# Which side chains suit a surface of lysines and isoleucines?

Suppose a protein surface offers two helices studded with lysines, and between those lysines lie isoleucines and a leucine. The lysines carry positive charge and invite acids. The isoleucines shun water and invite greasy side chains. A single loop has to answer both demands within a few residues, so which kind of side chain belongs at which position?

The target is a DNA alkylation repair protein from Gilliamella, perhaps one domain of it. The binder is a nanobody of 125 residues, which reaches its target mainly through three variable loops, CDR1, CDR2 and CDR3. Every structure and every outcome below is computed; none has been measured in a laboratory.

Target sequence: MREKIRKELEIIAEENYRIFAAKLIPNIDNFLGVRLPKLRKIAKKIVQLDYEYYLAMDNHLYFEEVMLQGMIIGEIKLPWTERSRYVKQFISKIDNWSVC

Starting nanobody: QVQLVESGGGSVQAGGSLRLSCAASGKIDSKYSMGWFRQAPGKEREGVAALSTYDGSTYYADSVKGRFTVSLDNAKNTVYLQMNSLKPEDTALYYCAADLIVLFFSLKADDYDYWGQGTQVTVSA

In the starting model, CDR3 does most of the work. The binder's Ile101, Leu103 and Phe104 lie against the target's helices, while its Asp99, Asp111 and Asp113 face target Lys41 and Lys45. This design is the first parent. Each variant is compared with the current parent and replaces it only if it ranks better.

## 1. Asp99→Gly

Asp99 sits early in the binder's CDR3. What happens if its acidic side chain is removed altogether?

Result: No real difference is predicted, and the parent stays. Asp99 forms a salt bridge with target Lys41, and Gly99 has no steady contact. Elsewhere, the binder's Lys31, Phe104 and Asp110 gain hydrogen bonds, while Asp111 loses its backbone bond to Lys41. Perhaps the loss is tolerated because the binder's Asp113 still offers Lys41 a negative charge.

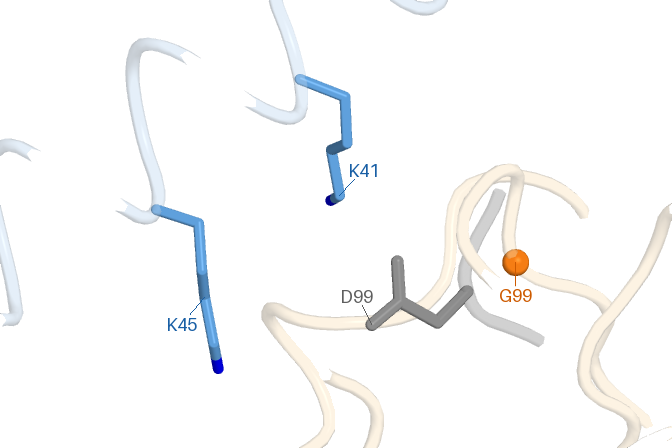
Close-up of Asp99→Gly, with the old side chain gray, the new one orange, and the target's Lys41 and Lys45 blue. In every panel, a dashed line is a polar contact in that particular model; the description keeps to bonds found in a majority of the models.

## 2. Ile101→Phe

Ile101 is in the middle of the binder's CDR3. Can a larger, aromatic side chain take the place of this greasy one?

Result: The change is expected to hurt, and the parent stays. Ile101 nestles among target Glu8, Lys41, Ile42 and Lys45. Phe101 cannot be placed reliably by the model, so its contacts can't be read. Since phenylalanine is also greasy, its greater bulk is the likelier problem.

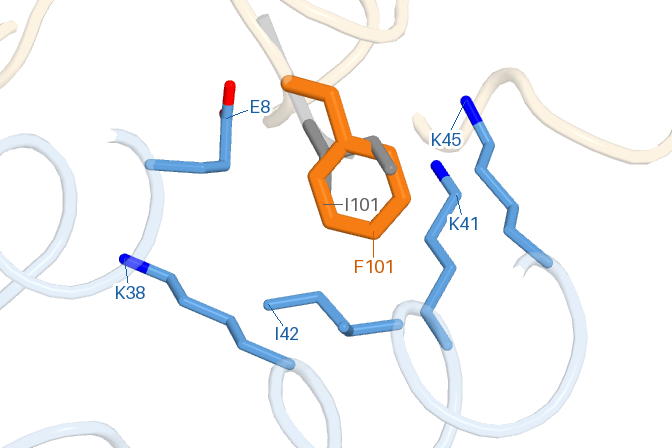
Close-up of Ile101→Phe, with the target's Glu8, Lys38, Lys41, Ile42 and Lys45.

## 3. Asp99→Glu and Leu100→Asp

Two neighbors in CDR3 change together: Asp99 keeps its charge but grows longer, and greasy Leu100 becomes an acid. What does the pair do?

Result: Predicted binding is stronger, and this variant becomes the parent. Before, Asp99 bridges target Lys41 and Leu100 only grazes it. Now Glu99 forms salt bridges with both Lys41 and Lys45, while Asp100 bridges Lys41 and rests on Lys38. The binder's Phe104 also shifts, leaving target Lys4 and meeting Ile46. Added negative charge among lysines probably helps, but the two changes arrive together and can't be credited separately.

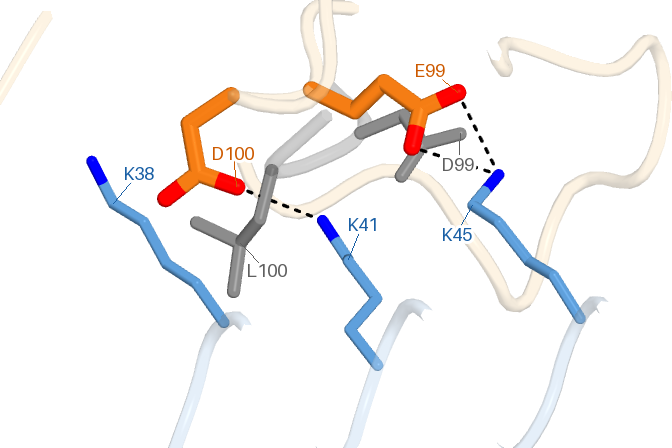
Close-up of Leu100→Asp and Asp99→Glu, with the target's Lys38, Lys41 and Lys45.

## 4. Asp111→Pro

Asp111 lies near the end of the binder's CDR3. What if this acid gives way to an uncharged, compact proline?

Result: By the score, the variant is superior, and it becomes the parent. Asp111 makes a salt bridge with target Lys45, which Pro111 cannot do. Yet Pro111 keeps the backbone hydrogen bond to Lys41 and lies against both lysines. The binder's Glu99 gives up its bridge to Lys41, while Ile101 reaches Lys38 and Phe104 reaches Ile42. One possible reason is that the loop is already rich in acids, so one fewer eases the repulsion among them.

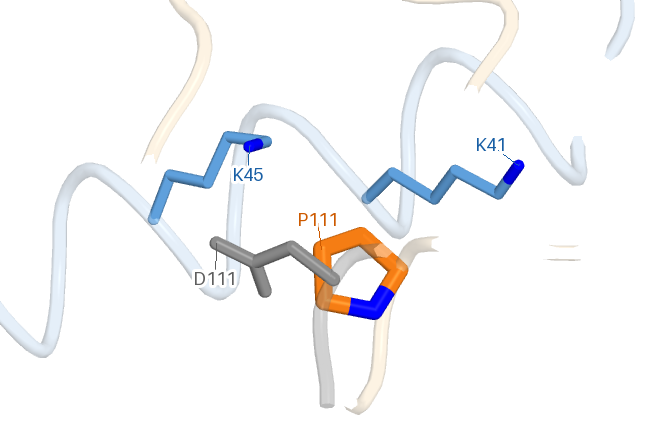
Close-up of Asp111→Pro, with the target's Lys41 and Lys45.

## 5. Tyr54→Gln and Ile101→Glu

Here one change falls in CDR2, where Tyr54 becomes a polar amide, and one in CDR3, where Ile101 becomes an acid. With so many lysines nearby, how does the pair fare?

Result: Predicted binding is far weaker, and the parent stays. Tyr54 lies on target Lys7 and Ile11; Ile101 touches Glu8, Lys38, Lys41, Ile42 and Lys45. Neither replacement is placed with confidence. A charged Glu101 probably sits poorly beside greasy Ile42 and like-charged Glu8, but this pair alone can't divide the blame.

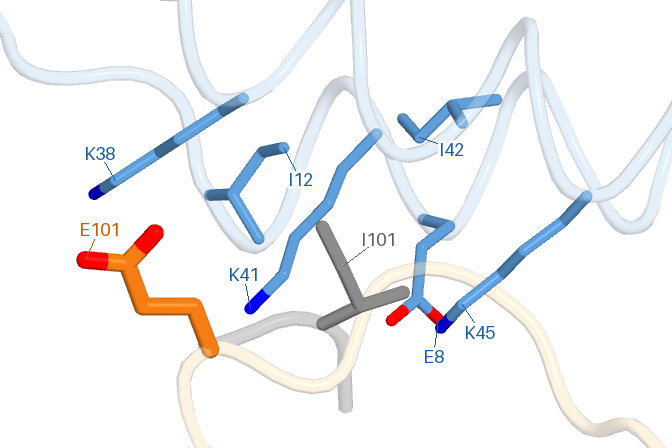
Close-up of Ile101→Glu, with the target's Glu8, Ile12, Lys38, Lys41, Ile42 and Lys45.

## 6. Asp100→Gly

Now Asp100 in CDR3 is changed by itself. Does the loop need a side chain here?

Result: The variant is far inferior by the score, so the parent remains. Asp100 bridges target Lys41 and leans on Lys38, whereas Gly100 only brushes Ile12 and Lys38. The binder's Leu103 and Phe104 pick up Glu8 and Lys4, but Ile101 loses Lys38 and Phe104 loses Ile42. The likely cost is the missing negative charge facing two lysines.

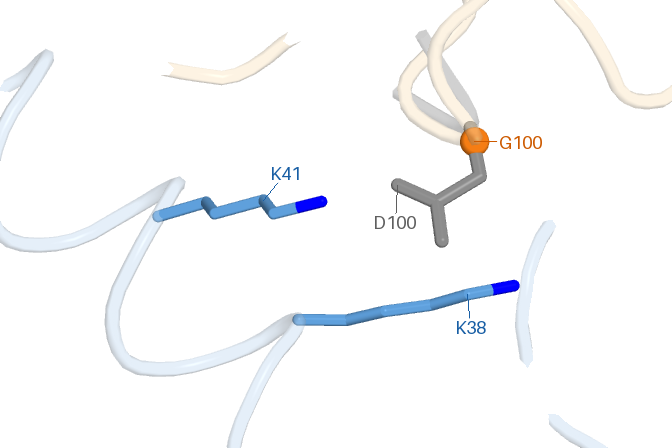
Close-up of Asp100→Gly, with the target's Lys38 and Lys41.

## 7. Ser33→Thr

Ser33 is in the binder's CDR1. What does one extra methyl group do at this position?

Result: The ranking hardly moves, and the parent is kept. Neither Ser33 nor Thr33 has a steady contact with the target, which fits a small change away from the interface. The only contact difference is that the binder's Ile101 no longer touches target Lys38.

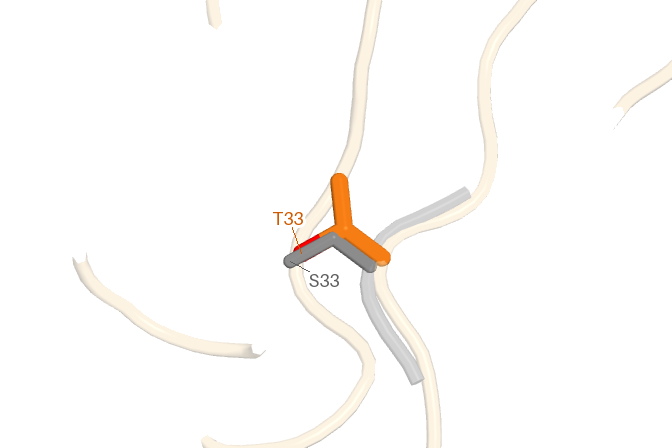
Close-up of Ser33→Thr, where no target residue is close enough to be drawn.

## 8. Phe104→Trp

Phe104 is one of the large greasy residues of CDR3. Would an even larger aromatic ring serve as well?

Result: The change is expected to hurt, and the parent stays. Curiously, the listed contacts are identical: both residues lie against target Ile5, Ile42, Lys45, Ile46 and Leu49, and both make backbone hydrogen bonds to Glu8 and Lys45. The contacts therefore don't explain the drop. Tryptophan's extra size may strain the fit, but that is only a guess.

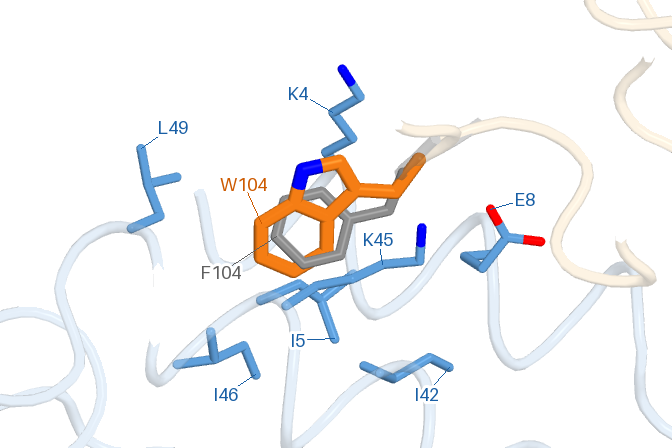
Close-up of Phe104→Trp, with the target's Lys4, Ile5, Glu8, Ile42, Lys45, Ile46 and Leu49.

## 9. Ile101→Val

Valine is greasy like isoleucine but one carbon smaller. Does so little matter at position 101 in CDR3?

Result: Predicted binding is much weaker, and the parent is retained. Ile101 reaches target Glu8, Lys38, Lys41, Ile42 and Lys45, while Val101 keeps only Glu8 and Lys45. The binder's Asp100 also loses its contact with Lys38. The smaller side chain probably fills the site less completely.

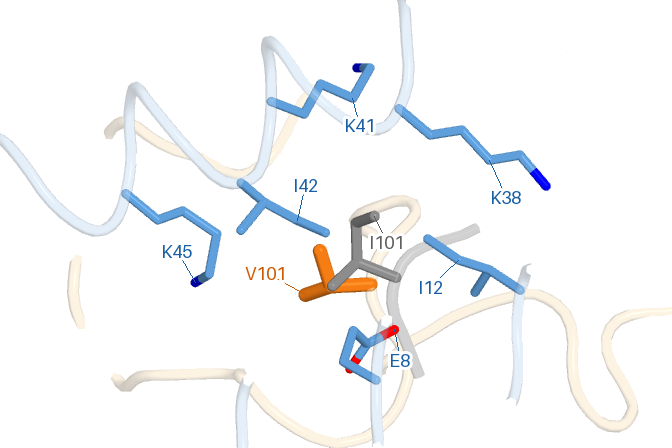
Close-up of Ile101→Val, with the target's Glu8, Ile12, Lys38, Lys41, Ile42 and Lys45.

## 10. Ser106→Gln

Ser106 sits farther along CDR3. Can a longer polar side chain earn something here?

Result: The two designs rank about level, and the parent stays. Ser106 just grazes target Lys45; Gln106 adds equally light touches to Gln48 and Leu49. Such faint contacts probably contribute little.

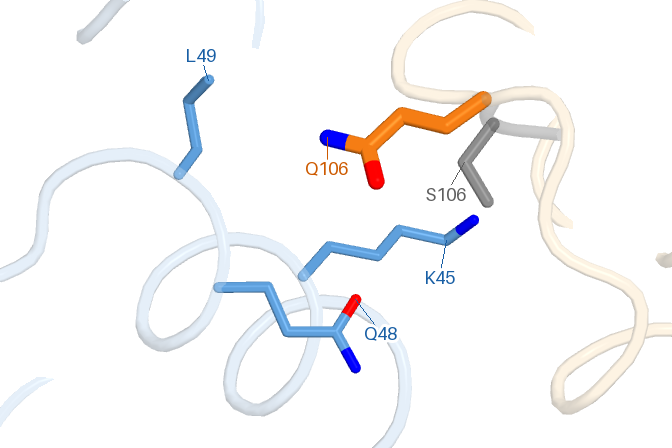
Close-up of Ser106→Gln, with the target's Lys45, Gln48 and Leu49.

## 11. Ile101→Gln

Glutamine is uncharged and can form hydrogen bonds. Could those stand in for the greasy contacts of Ile101 in CDR3?

Result: By the score this variant is far inferior, and the parent holds its place. Gln101 does form hydrogen bonds, to the backbone of target Lys38 and to Lys45, and it still touches Glu8, Lys41 and Ile42. The binder's Phe104 gains Glu8, and Asp100 loses its contact with Lys38. Presumably a polar group beside greasy Ile42 costs more than the new bonds repay.

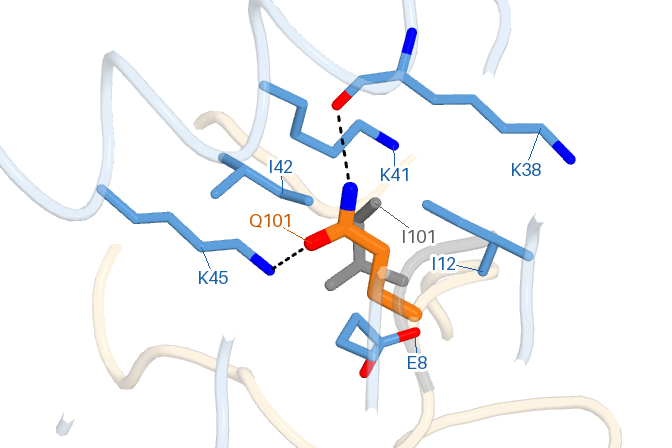
Close-up of Ile101→Gln, with the target's Glu8, Ile12, Lys38, Lys41, Ile42 and Lys45.

## 12. Tyr54→Ser and Asp100→Arg

Tyr54 in CDR2 shrinks to serine, while Asp100 in CDR3 swaps its negative charge for a positive one. What should we expect of the two together?

Result: The pair is expected to hurt badly, and the parent stays. Tyr54 loses a placed contact with target Lys7 and Ile11, and Asp100 loses its bridge to Lys41 and its contact with Lys38. The model can't settle either new side chain. Arg100 would probably be repelled by those lysines. Since Asp100→Gly alone is also far worse, position 100 may account for much of this, but the share due to Ser54 is unknown.

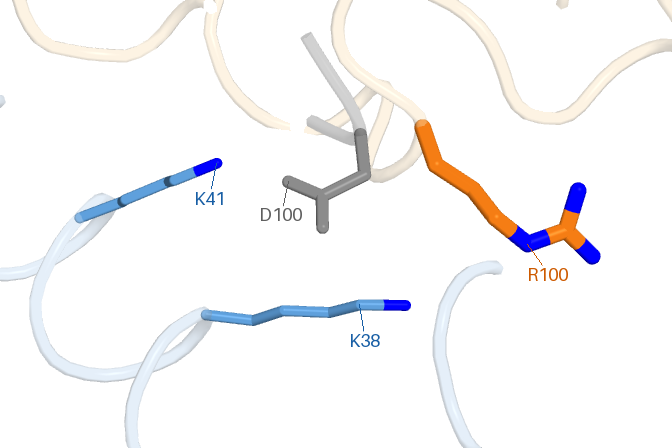
Close-up of Asp100→Arg, laid onto the earlier design's pose, with the target's Lys38 and Lys41.

## 13. Tyr59→Asp

Tyr59 is in CDR2. What happens when this aromatic residue becomes a small acid?

Result: Predicted binding is stronger, and the variant becomes the parent. The contacts don't explain why: neither Tyr59 nor Asp59 has a steady one, and the binder's Ile101 even loses its touch on target Lys45. An added negative charge may be drawn to the lysine-rich target from a distance, but this remains tentative.

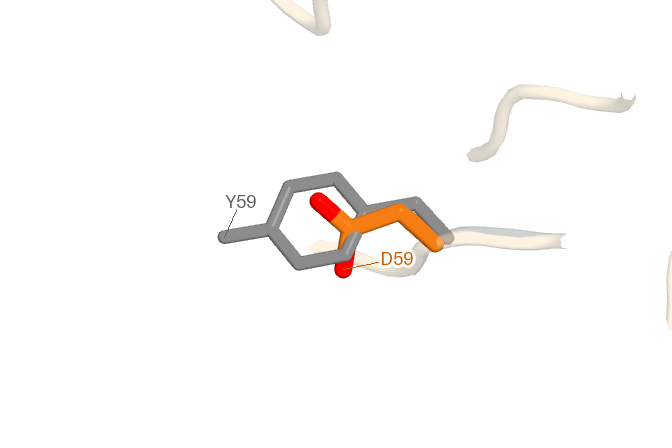
Close-up of Tyr59→Asp, where no target residue is close enough to be drawn.

## 14. Glu99→Pro

Glu99 in CDR3 is acidic; proline is neutral and rigid. Is the acid dispensable?

Result: The variant ranks far below the parent, which stays. Glu99 forms a salt bridge with target Lys45, and Pro99 has no reliable placement. Losing that charge may contribute. It can't be assumed to be the whole story, though, because Asp99→Gly made no real difference in the starting design, whose loop differed.

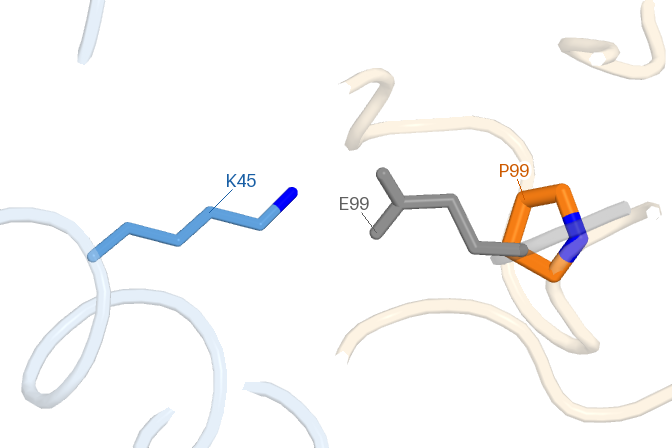
Close-up of Glu99→Pro, laid onto the earlier design's pose, with the target's Lys45.

## 15. Asp100→Glu

Glutamate carries the same charge as aspartate on a longer side chain. Is charge all that position 100 in CDR3 requires?

Result: The variant is inferior by the score, and the parent stays. Asp100 bridges target Lys41, but Glu100 bridges Lys38 instead, while still resting on it. The binder's Leu103 gains Lys4, and Ile101 loses Lys41. The extra length probably puts the charge in a less favorable place.

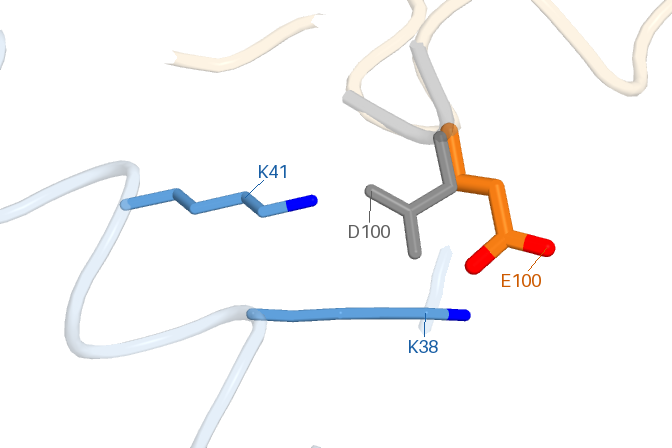
Close-up of Asp100→Glu, with the target's Lys38 and Lys41.

## 16. Asp113→Glu

Asp113 is at the far end of CDR3. Does it tolerate the same lengthening?

Result: Predicted binding is weaker, and the parent stays. Asp113 forms a salt bridge with target Lys41; Glu113 merely skims that lysine. The charge is unchanged, so the added length is the likely culprit.

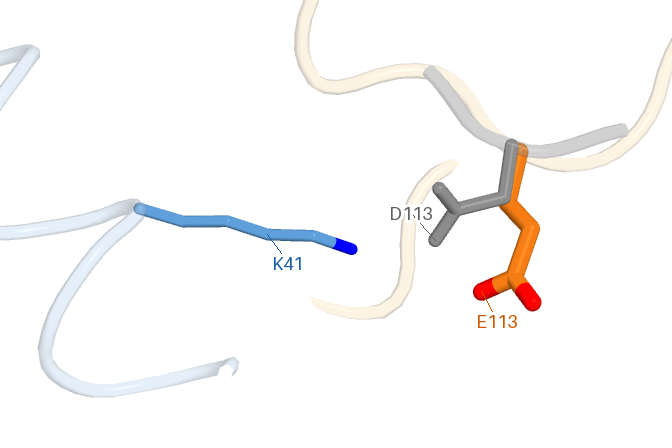
Close-up of Asp113→Glu, with the target's Lys41.

## The final design

The best design is the parent that emerged from Tyr59→Asp. It carries four changes from the start: Tyr59→Asp, Asp99→Glu, Leu100→Asp and Asp111→Pro. It ranks far better than the starting nanobody, though the model is only moderately confident of its interface.

Final nanobody: QVQLVESGGGSVQAGGSLRLSCAASGKIDSKYSMGWFRQAPGKEREGVAALSTYDGSTDYADSVKGRFTVSLDNAKNTVYLQMNSLKPEDTALYYCAAEDIVLFFSLKADPYDYWGQGTQVTVSA

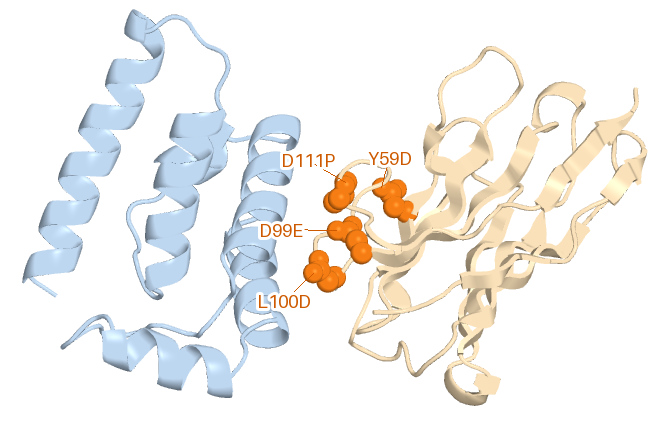
The whole final complex, target pale blue and binder pale orange, with the side chains that differ from the start as orange spheres.

## What this target wants from a binder

The predictions favor a CDR3 that alternates between acid and grease. At position 101 they favor isoleucine itself: phenylalanine, valine and glutamine all rank lower, and glutamate does too, though only alongside a change at Tyr54. The side chain should be greasy and of the right size to sit among the target's Glu8, Lys38, Lys41 and Ile42.

At position 100 they favor a short acid facing Lys38 and Lys41. Glycine and glutamate both rank lower, and arginine does so in a paired variant. Asp113 likewise outranks its longer cousin beside Lys41. Glu99 faces Lys45 and is preferred to proline, but whether its charge is essential remains open.

Phe104 covers the greasy patch of Ile5, Ile42, Ile46 and Leu49, and tryptophan is no improvement. Pro111 outranks aspartate, so more acid is not always better, even beside lysines. Asp59 helps for reasons the contacts don't show.

Some positions remain uncertain. Tyr54 rests on Lys7 and Ile11, but it was changed only in company. Val102 and Leu103 make backbone hydrogen bonds to Glu8 and were never varied. Ser33 and Ser106 appear tolerant of the single changes tried.

What to avoid, then, is a polar or undersized side chain at 101, a missing or overlong acid at 100, and, more tentatively, a positive charge facing the lysines.